A nanobody against bacterial 2-aminomuconate deaminase

This site on 2-aminomuconate deaminase posed a problem of mixed chemistry. Its helices and adjoining loops set glutamates and arginines among aromatic rings, so a binder had to cover greasy surface while accommodating charges of both signs. Nothing was tested at the bench: all structures and changes in affinity were computed.

Target sequence: MAPDTPSASAGTPATPSSSSAAHNSSRAPEPVGLYPHARRAGNLLFLSGVGPRQRGQKHVPGVELDEDGNILQYDFESQCHAVFQNVRYILEEAGARWEDLVDVTVFLTNMQDDFPAYNRLYAEYFATNQPCRTTVEVNRLPTPIAIELKCIAVMAG

Starting nanobody: QVQLQESGGGLVQAGGSLRLSCAASGRTRILSAMGWFRQAPGKEREFVAAVNWSDGSTYNADSVKGRFTISRDNAKNTVSLQMNSLKPEDTAVYYCAADPFGIFRARLIDYWGQGTQVTVSS

Numbering is sequential along each chain, without an antibody scheme. At the start, the nanobody's CDR3 lay across the target's Arg88, Trp98, Glu124 and Tyr125, while CDR1 reached the target's Glu92 and Glu93. All mutations were in the nanobody, and each candidate was made from, and compared with, the best design so far.

1. With serine 32 to phenylalanine and proline 100 to tryptophan, predicted affinity fell sharply. Ser32 in CDR1 had grazed the target's Trp98 and Glu99, and Pro100 in CDR3 had rested on the target's Arg88. No reliable binding mode emerged, so the new contacts were unknown, though the large rings may have crowded the interface.

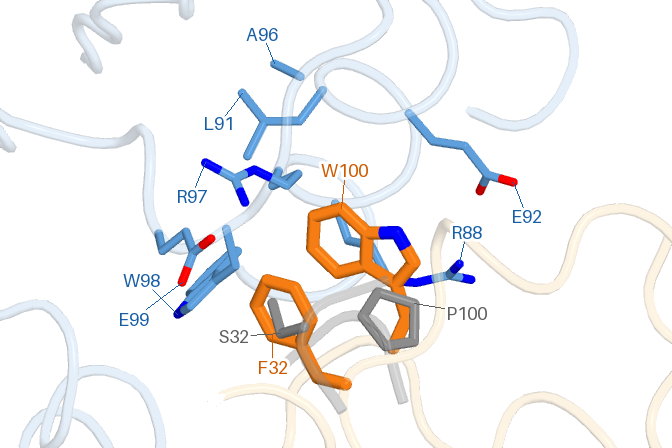
Proline 100 to tryptophan and serine 32 to phenylalanine near the target's Arg88, Trp98 and Glu99, with old side chains gray, new ones orange and target residues blue. The close-ups each come from a single predicted structure, whose polar contacts are dashed; the text follows the consensus of the predictions, so the two can differ.

2. Serine 54 to lysine with arginine 105 to histidine was expected to reduce affinity greatly, and the complex became uncertain. Ser54 in CDR2 had only brushed the target's Arg97 and Glu99, but Arg105 in CDR3 had formed a salt bridge with the target's Glu124. Histidine, shorter and mostly neutral, would probably replace it poorly.

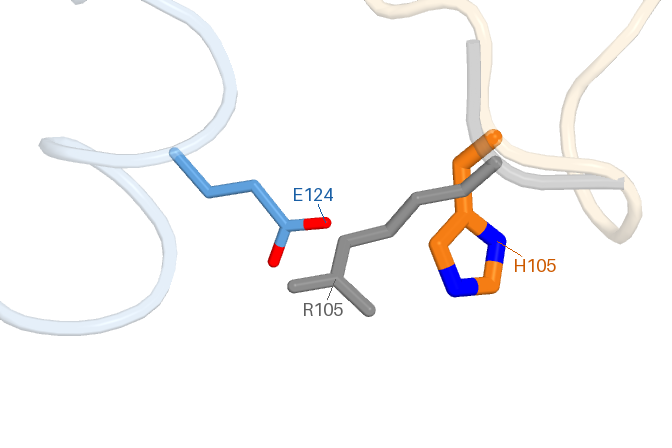
Arginine 105 to histidine, overlaid on the earlier pose, with the target's Glu124.

3. Arginine 27 to tyrosine and phenylalanine 101 to serine brought a steep fall in predicted affinity, with no dependable pose. The nanobody's Arg27 in CDR1 had hydrogen-bonded to the target backbone at Glu92 and Glu93. Phe101 in CDR3 had covered the target's Phe84, Gln85, Arg88, Trp98 and Tyr125, a largely aromatic patch that serine would presumably leave bare.

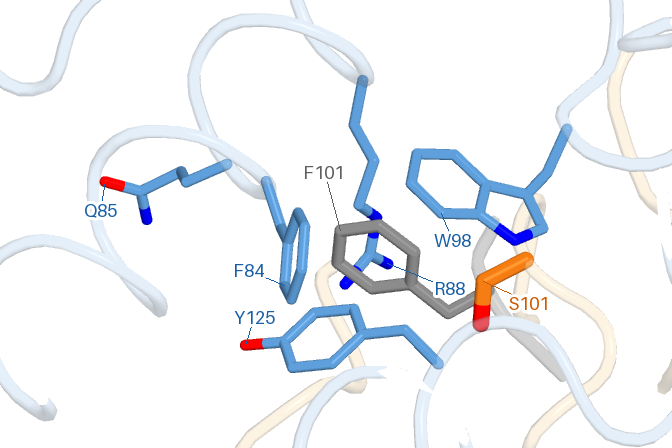
Phenylalanine 101 to serine among the target's Phe84, Gln85, Arg88, Trp98 and Tyr125.

4. Predicted affinity fell heavily after isoleucine 103 to tyrosine and leucine 108 to phenylalanine. Both original CDR3 residues had leaned on the target's Tyr125, and Ile103 on Glu124 as well. The candidate could not be placed with confidence, perhaps because rigid rings fitted worse than aliphatic chains.

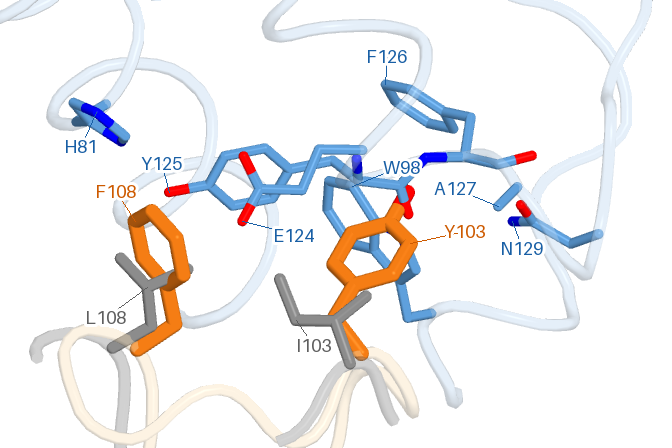
Leucine 108 to phenylalanine and isoleucine 103 to tyrosine, overlaid on the earlier pose, near the target's His81, Glu124 and Tyr125.

5. Leucine 108 to arginine and aspartate 110 to leucine lowered predicted affinity greatly and left the pose unresolved. Leu108 had lain against the target's Tyr125, while Asp110 in CDR3 had made salt bridges to the target's Arg27 and Arg88. Removing an acid and adding a base near those arginines plausibly upset the charge balance.

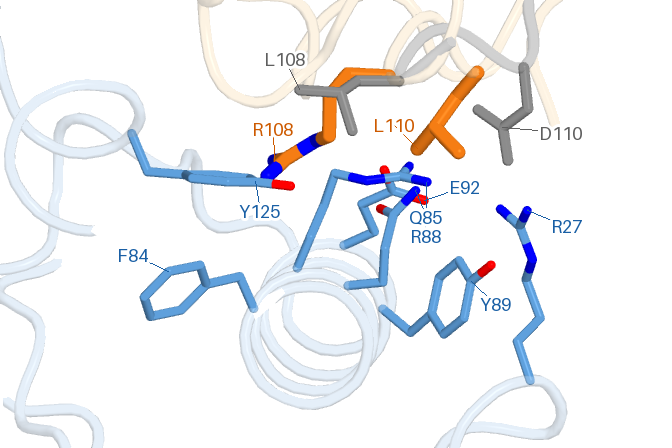
Leucine 108 to arginine and aspartate 110 to leucine, overlaid on the earlier pose, with the target's Arg27, Arg88 and Tyr125.

6. Serine 32 to aspartate with serine 54 to lysine was expected to reduce affinity severely. Both serines had lightly touched the target's Glu99, which might repel an aspartate. With no trustworthy pose, and a lysine shared with candidate 2, the cause stayed open.

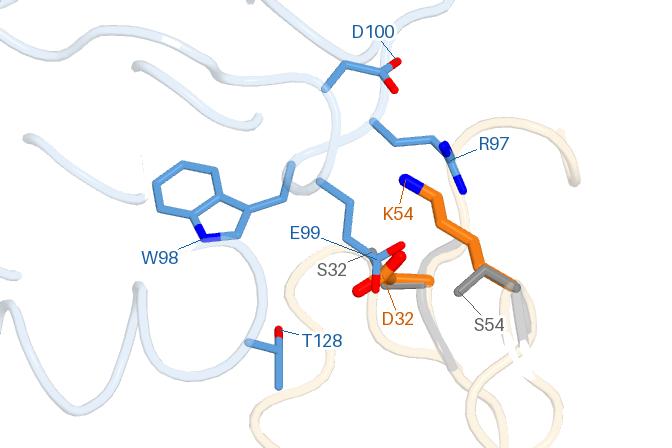
Serine 54 to lysine and serine 32 to aspartate, overlaid on the earlier pose, beside the target's Arg97, Trp98 and Glu99.

7. For arginine 29 to lysine and leucine 108 to phenylalanine, predicted affinity fell a long way, and the docking was uncertain. Arg29 in CDR1 had only skimmed the target's Gly95 and Arg97, and lysine kept its charge. Suspicion therefore leaned toward the ring at 108, as in candidate 4, although it was never tried alone.

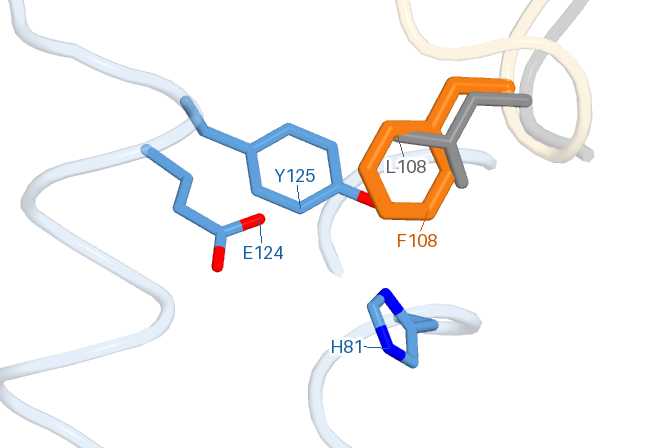
Leucine 108 to phenylalanine near the target's His81, Glu124 and Tyr125.

8. Arginine 27 to tryptophan and proline 100 to isoleucine caused a large drop in predicted affinity, without a credible complex. Tryptophan was probably a poorer donor to the target backbone at Glu92 and Glu93, and losing proline may have loosened CDR3 over the target's Arg88.

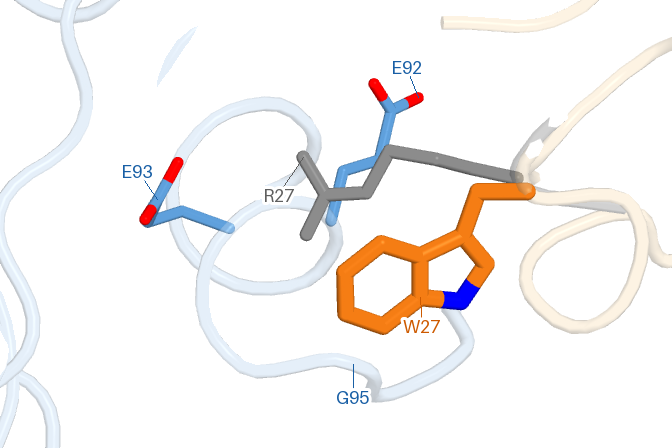
Arginine 27 to tryptophan, overlaid on the earlier pose, with the target's Glu92, Glu93 and Gly95.

9. Leucine 108 to proline with tyrosine 111 to phenylalanine was expected to reduce affinity drastically, and no firm pose was found. Tyr111 in CDR3 had hydrogen-bonded to the target's Arg27 and Glu92, and phenylalanine lacks its hydroxyl. Proline could also have bent the loop away from the target's Tyr125.

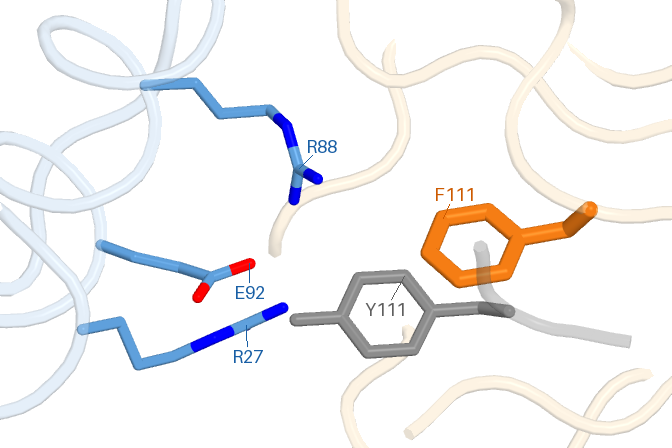
Tyrosine 111 to phenylalanine beside the target's Arg27, Arg88 and Glu92.

10. After proline 100 to threonine and arginine 107 to threonine, predicted affinity fell steeply and the placement became unreliable. Arg107 in CDR3 had held no lasting target contact, so the loss of proline against the target's Arg88 seemed the likelier cause.

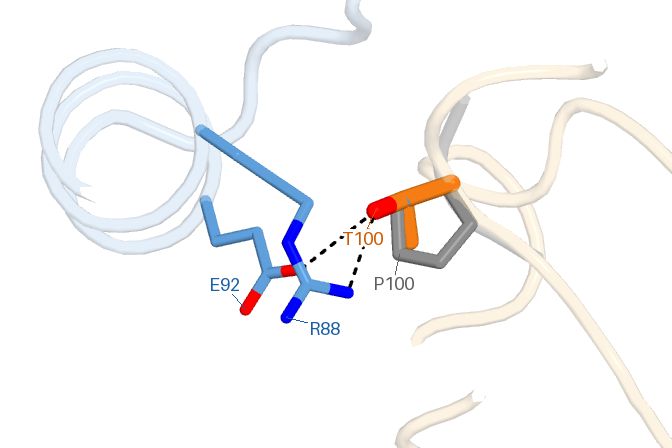
Proline 100 to threonine with the target's Arg88 and Glu92.

11. Arginine 27 to tyrosine and serine 54 to isoleucine sent predicted affinity far down, with no convincing pose. Ser54 had been peripheral, whereas the nanobody's Arg27 had bonded to the target backbone at Glu92 and Glu93. Read with candidates 3 and 8, this suggested that the acidic helix end preferred a positive charge to a ring.

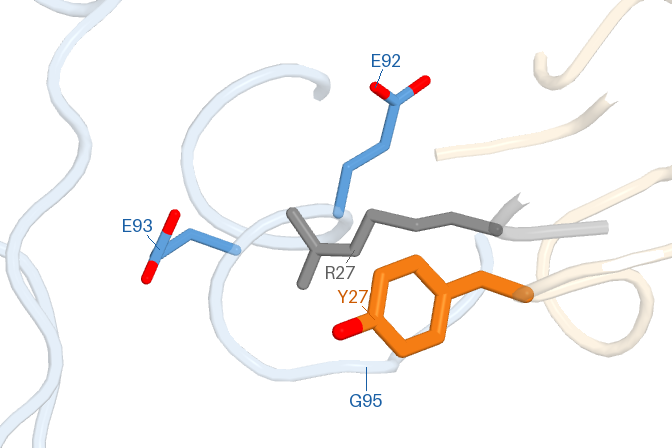
Arginine 27 to tyrosine near the target's Glu92, Glu93 and Gly95.

12. With asparagine 52 to arginine and phenylalanine 101 to isoleucine, predicted affinity rose, and both were carried forward. Asn52 in CDR2 had just touched the target's Glu99, while the longer arginine reached the target's Thr128 and packed there. Ile101 kept the target's Arg88, Trp98 and Tyr125 but gave up Phe84 and Gln85, and the nanobody's Leu108 left Tyr125. A smaller hydrophobe apparently sufficed at 101, though the gain could not be assigned to either mutation.

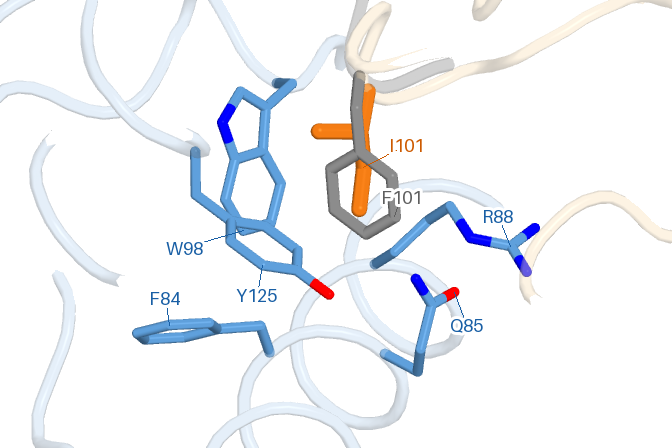
Phenylalanine 101 to isoleucine among the target's Phe84, Gln85, Arg88, Trp98 and Tyr125.

13. Arginine 29 to glycine with isoleucine 103 to phenylalanine was expected to reduce affinity greatly and gave no settled pose. In the best design so far, Arg29 had bonded to the backbone of the target's Gly95 and formed a salt bridge with its Asp100, despite the like charge of Arg97 nearby. Glycine removed that side chain, and a ring at 103 may again have fitted badly against the target's Glu124 and Tyr125.

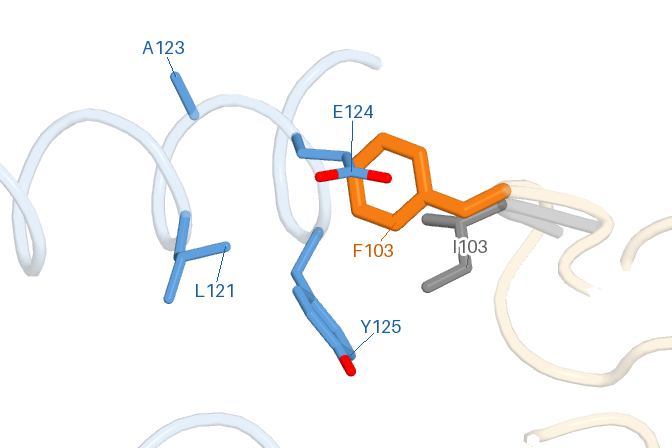
Isoleucine 103 to phenylalanine, overlaid on the earlier pose, beside the target's Glu124 and Tyr125.

14. A large fall in predicted affinity followed isoleucine 30 to tyrosine and arginine 105 to serine. Ile30 in CDR1 had sat against the target's Glu92, and Arg105 had hydrogen-bonded to the target's His81 besides pairing with Glu124. The new pose was doubtful, but added bulk or the missing salt bridge could have been responsible.

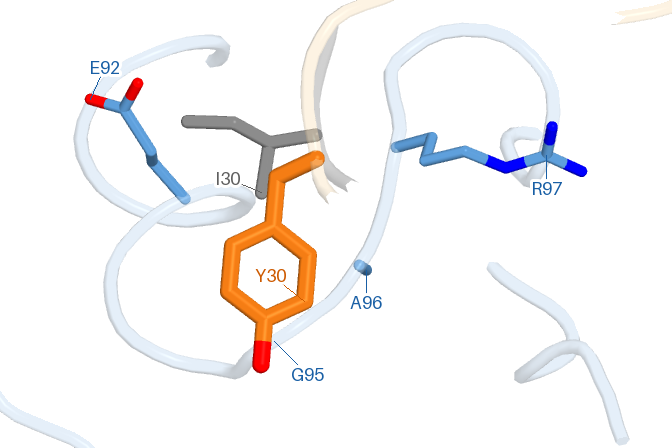
Isoleucine 30 to tyrosine with the target's Glu92, Gly95, Ala96 and Arg97.

15. Arginine 29 to serine and proline 100 to isoleucine lowered predicted affinity sharply, leaving no reliable complex. Serine could not keep the salt bridge to the target's Asp100. The nanobody's Pro100 had by then packed against the target's Glu92 as well as Arg88, and its compact, rigid ring may have been hard to replace.

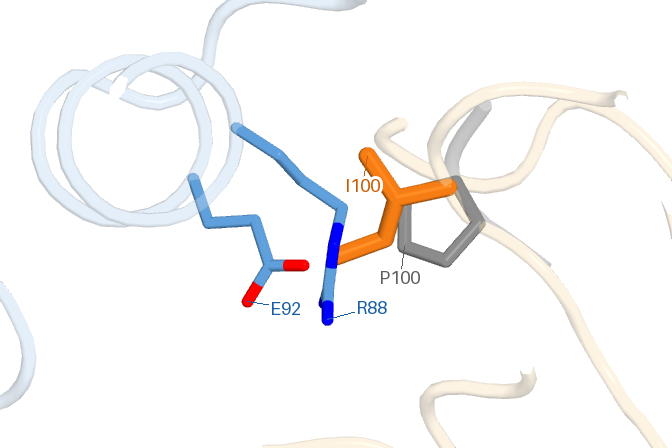
Proline 100 to isoleucine, overlaid on the earlier pose, with the target's Arg88 and Glu92.

16. Isoleucine 30 to serine with arginine 107 to glutamate was expected to enhance affinity, and this became the best design so far. Ser30 kept the packing against the target's Glu92 and added a hydrogen bond to the backbone of its Ala96, suggesting that a small polar residue suited this spot. Arg107 had grazed the target's His81, whereas Glu107 made no persistent contact. Elsewhere, the nanobody's Arg27 gained a salt bridge to the target's Glu93, and Arg105 regained packing against the target's Glu124. The mutations' separate shares were unknown.

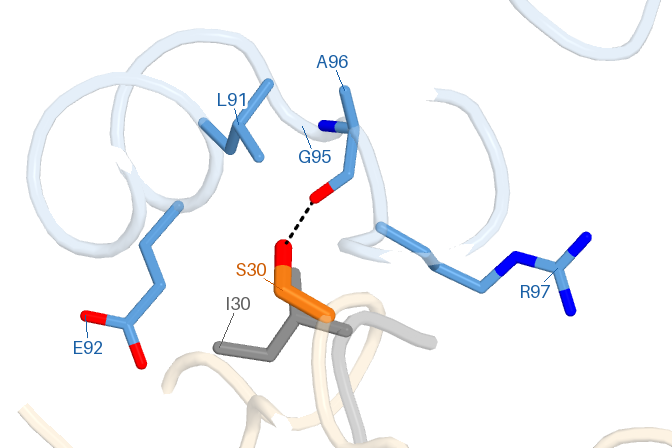
Isoleucine 30 to serine beside the target's Glu92, Gly95, Ala96 and Arg97.

17. Predicted affinity rose with serine 32 to threonine and tryptophan 53 to leucine, and both were kept. Ser32 had by then been hydrogen-bonding to the target's Glu99. Thr32 packed against that glutamate instead, and the nanobody's Ser54 gained a hydrogen bond to it. Neither residue at 53 in CDR2 touched the target steadily, so the contacts did not reveal that mutation's part.

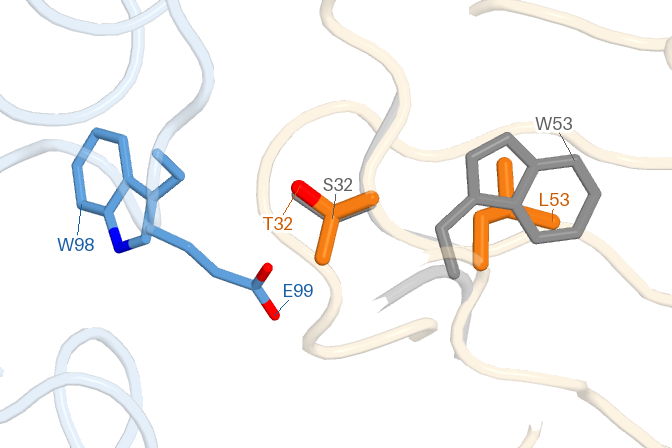
Serine 32 to threonine and tryptophan 53 to leucine near the target's Trp98 and Glu99.

Candidate 17 was the best overall, with a confidently modelled interface and a predicted affinity far above the start. It carried Ser30, Thr32, Arg52, Leu53, Ile101 and Glu107. In this complex the nanobody's Arg52 also formed a salt bridge with the target's Glu99, and Leu108 rested on the target's His81.

Final nanobody: QVQLQESGGGLVQAGGSLRLSCAASGRTRSLTAMGWFRQAPGKEREFVAAVRLSDGSTYNADSVKGRFTISRDNAKNTVSLQMNSLKPEDTAVYYCAADPIGIFRAELIDYWGQGTQVTVSS

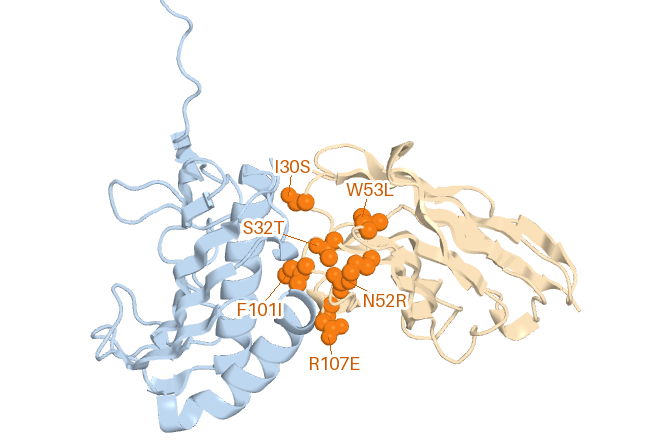
The whole final complex, with the target pale blue, the nanobody pale orange and side chains that differ from the start as orange spheres.

The predictions favored a compact hydrophobic centre: the nanobody's Pro100 against the target's Arg88 and Glu92, Ile101 against Arg88, Trp98 and Tyr125, and Ile103 against Glu124 and Tyr125, with leucine kept at 108. Around it they favored matched charges, with nanobody arginines at 27, 52 and 105 facing the target's Glu93, Glu99 and Glu124, and Asp110 facing the target's Arg27 and Arg88. The nanobody's Tyr111 supplied hydrogen bonds to the target's Arg27 and Glu92, and Arg29 was retained beside Arg97. Small hydroxyl-bearing residues at nanobody positions 30, 32 and 54 suited the edge from the target's Glu92 to Glu99.

The predictions disfavored candidates that put aromatic rings at nanobody positions 27, 30, 32, 103 or 108, replaced Arg29 or Pro100, put serine at 101, or removed a salt bridge or the Tyr111 hydroxyl. Because every mutation came with a partner, these preferences remained inferences from pairs.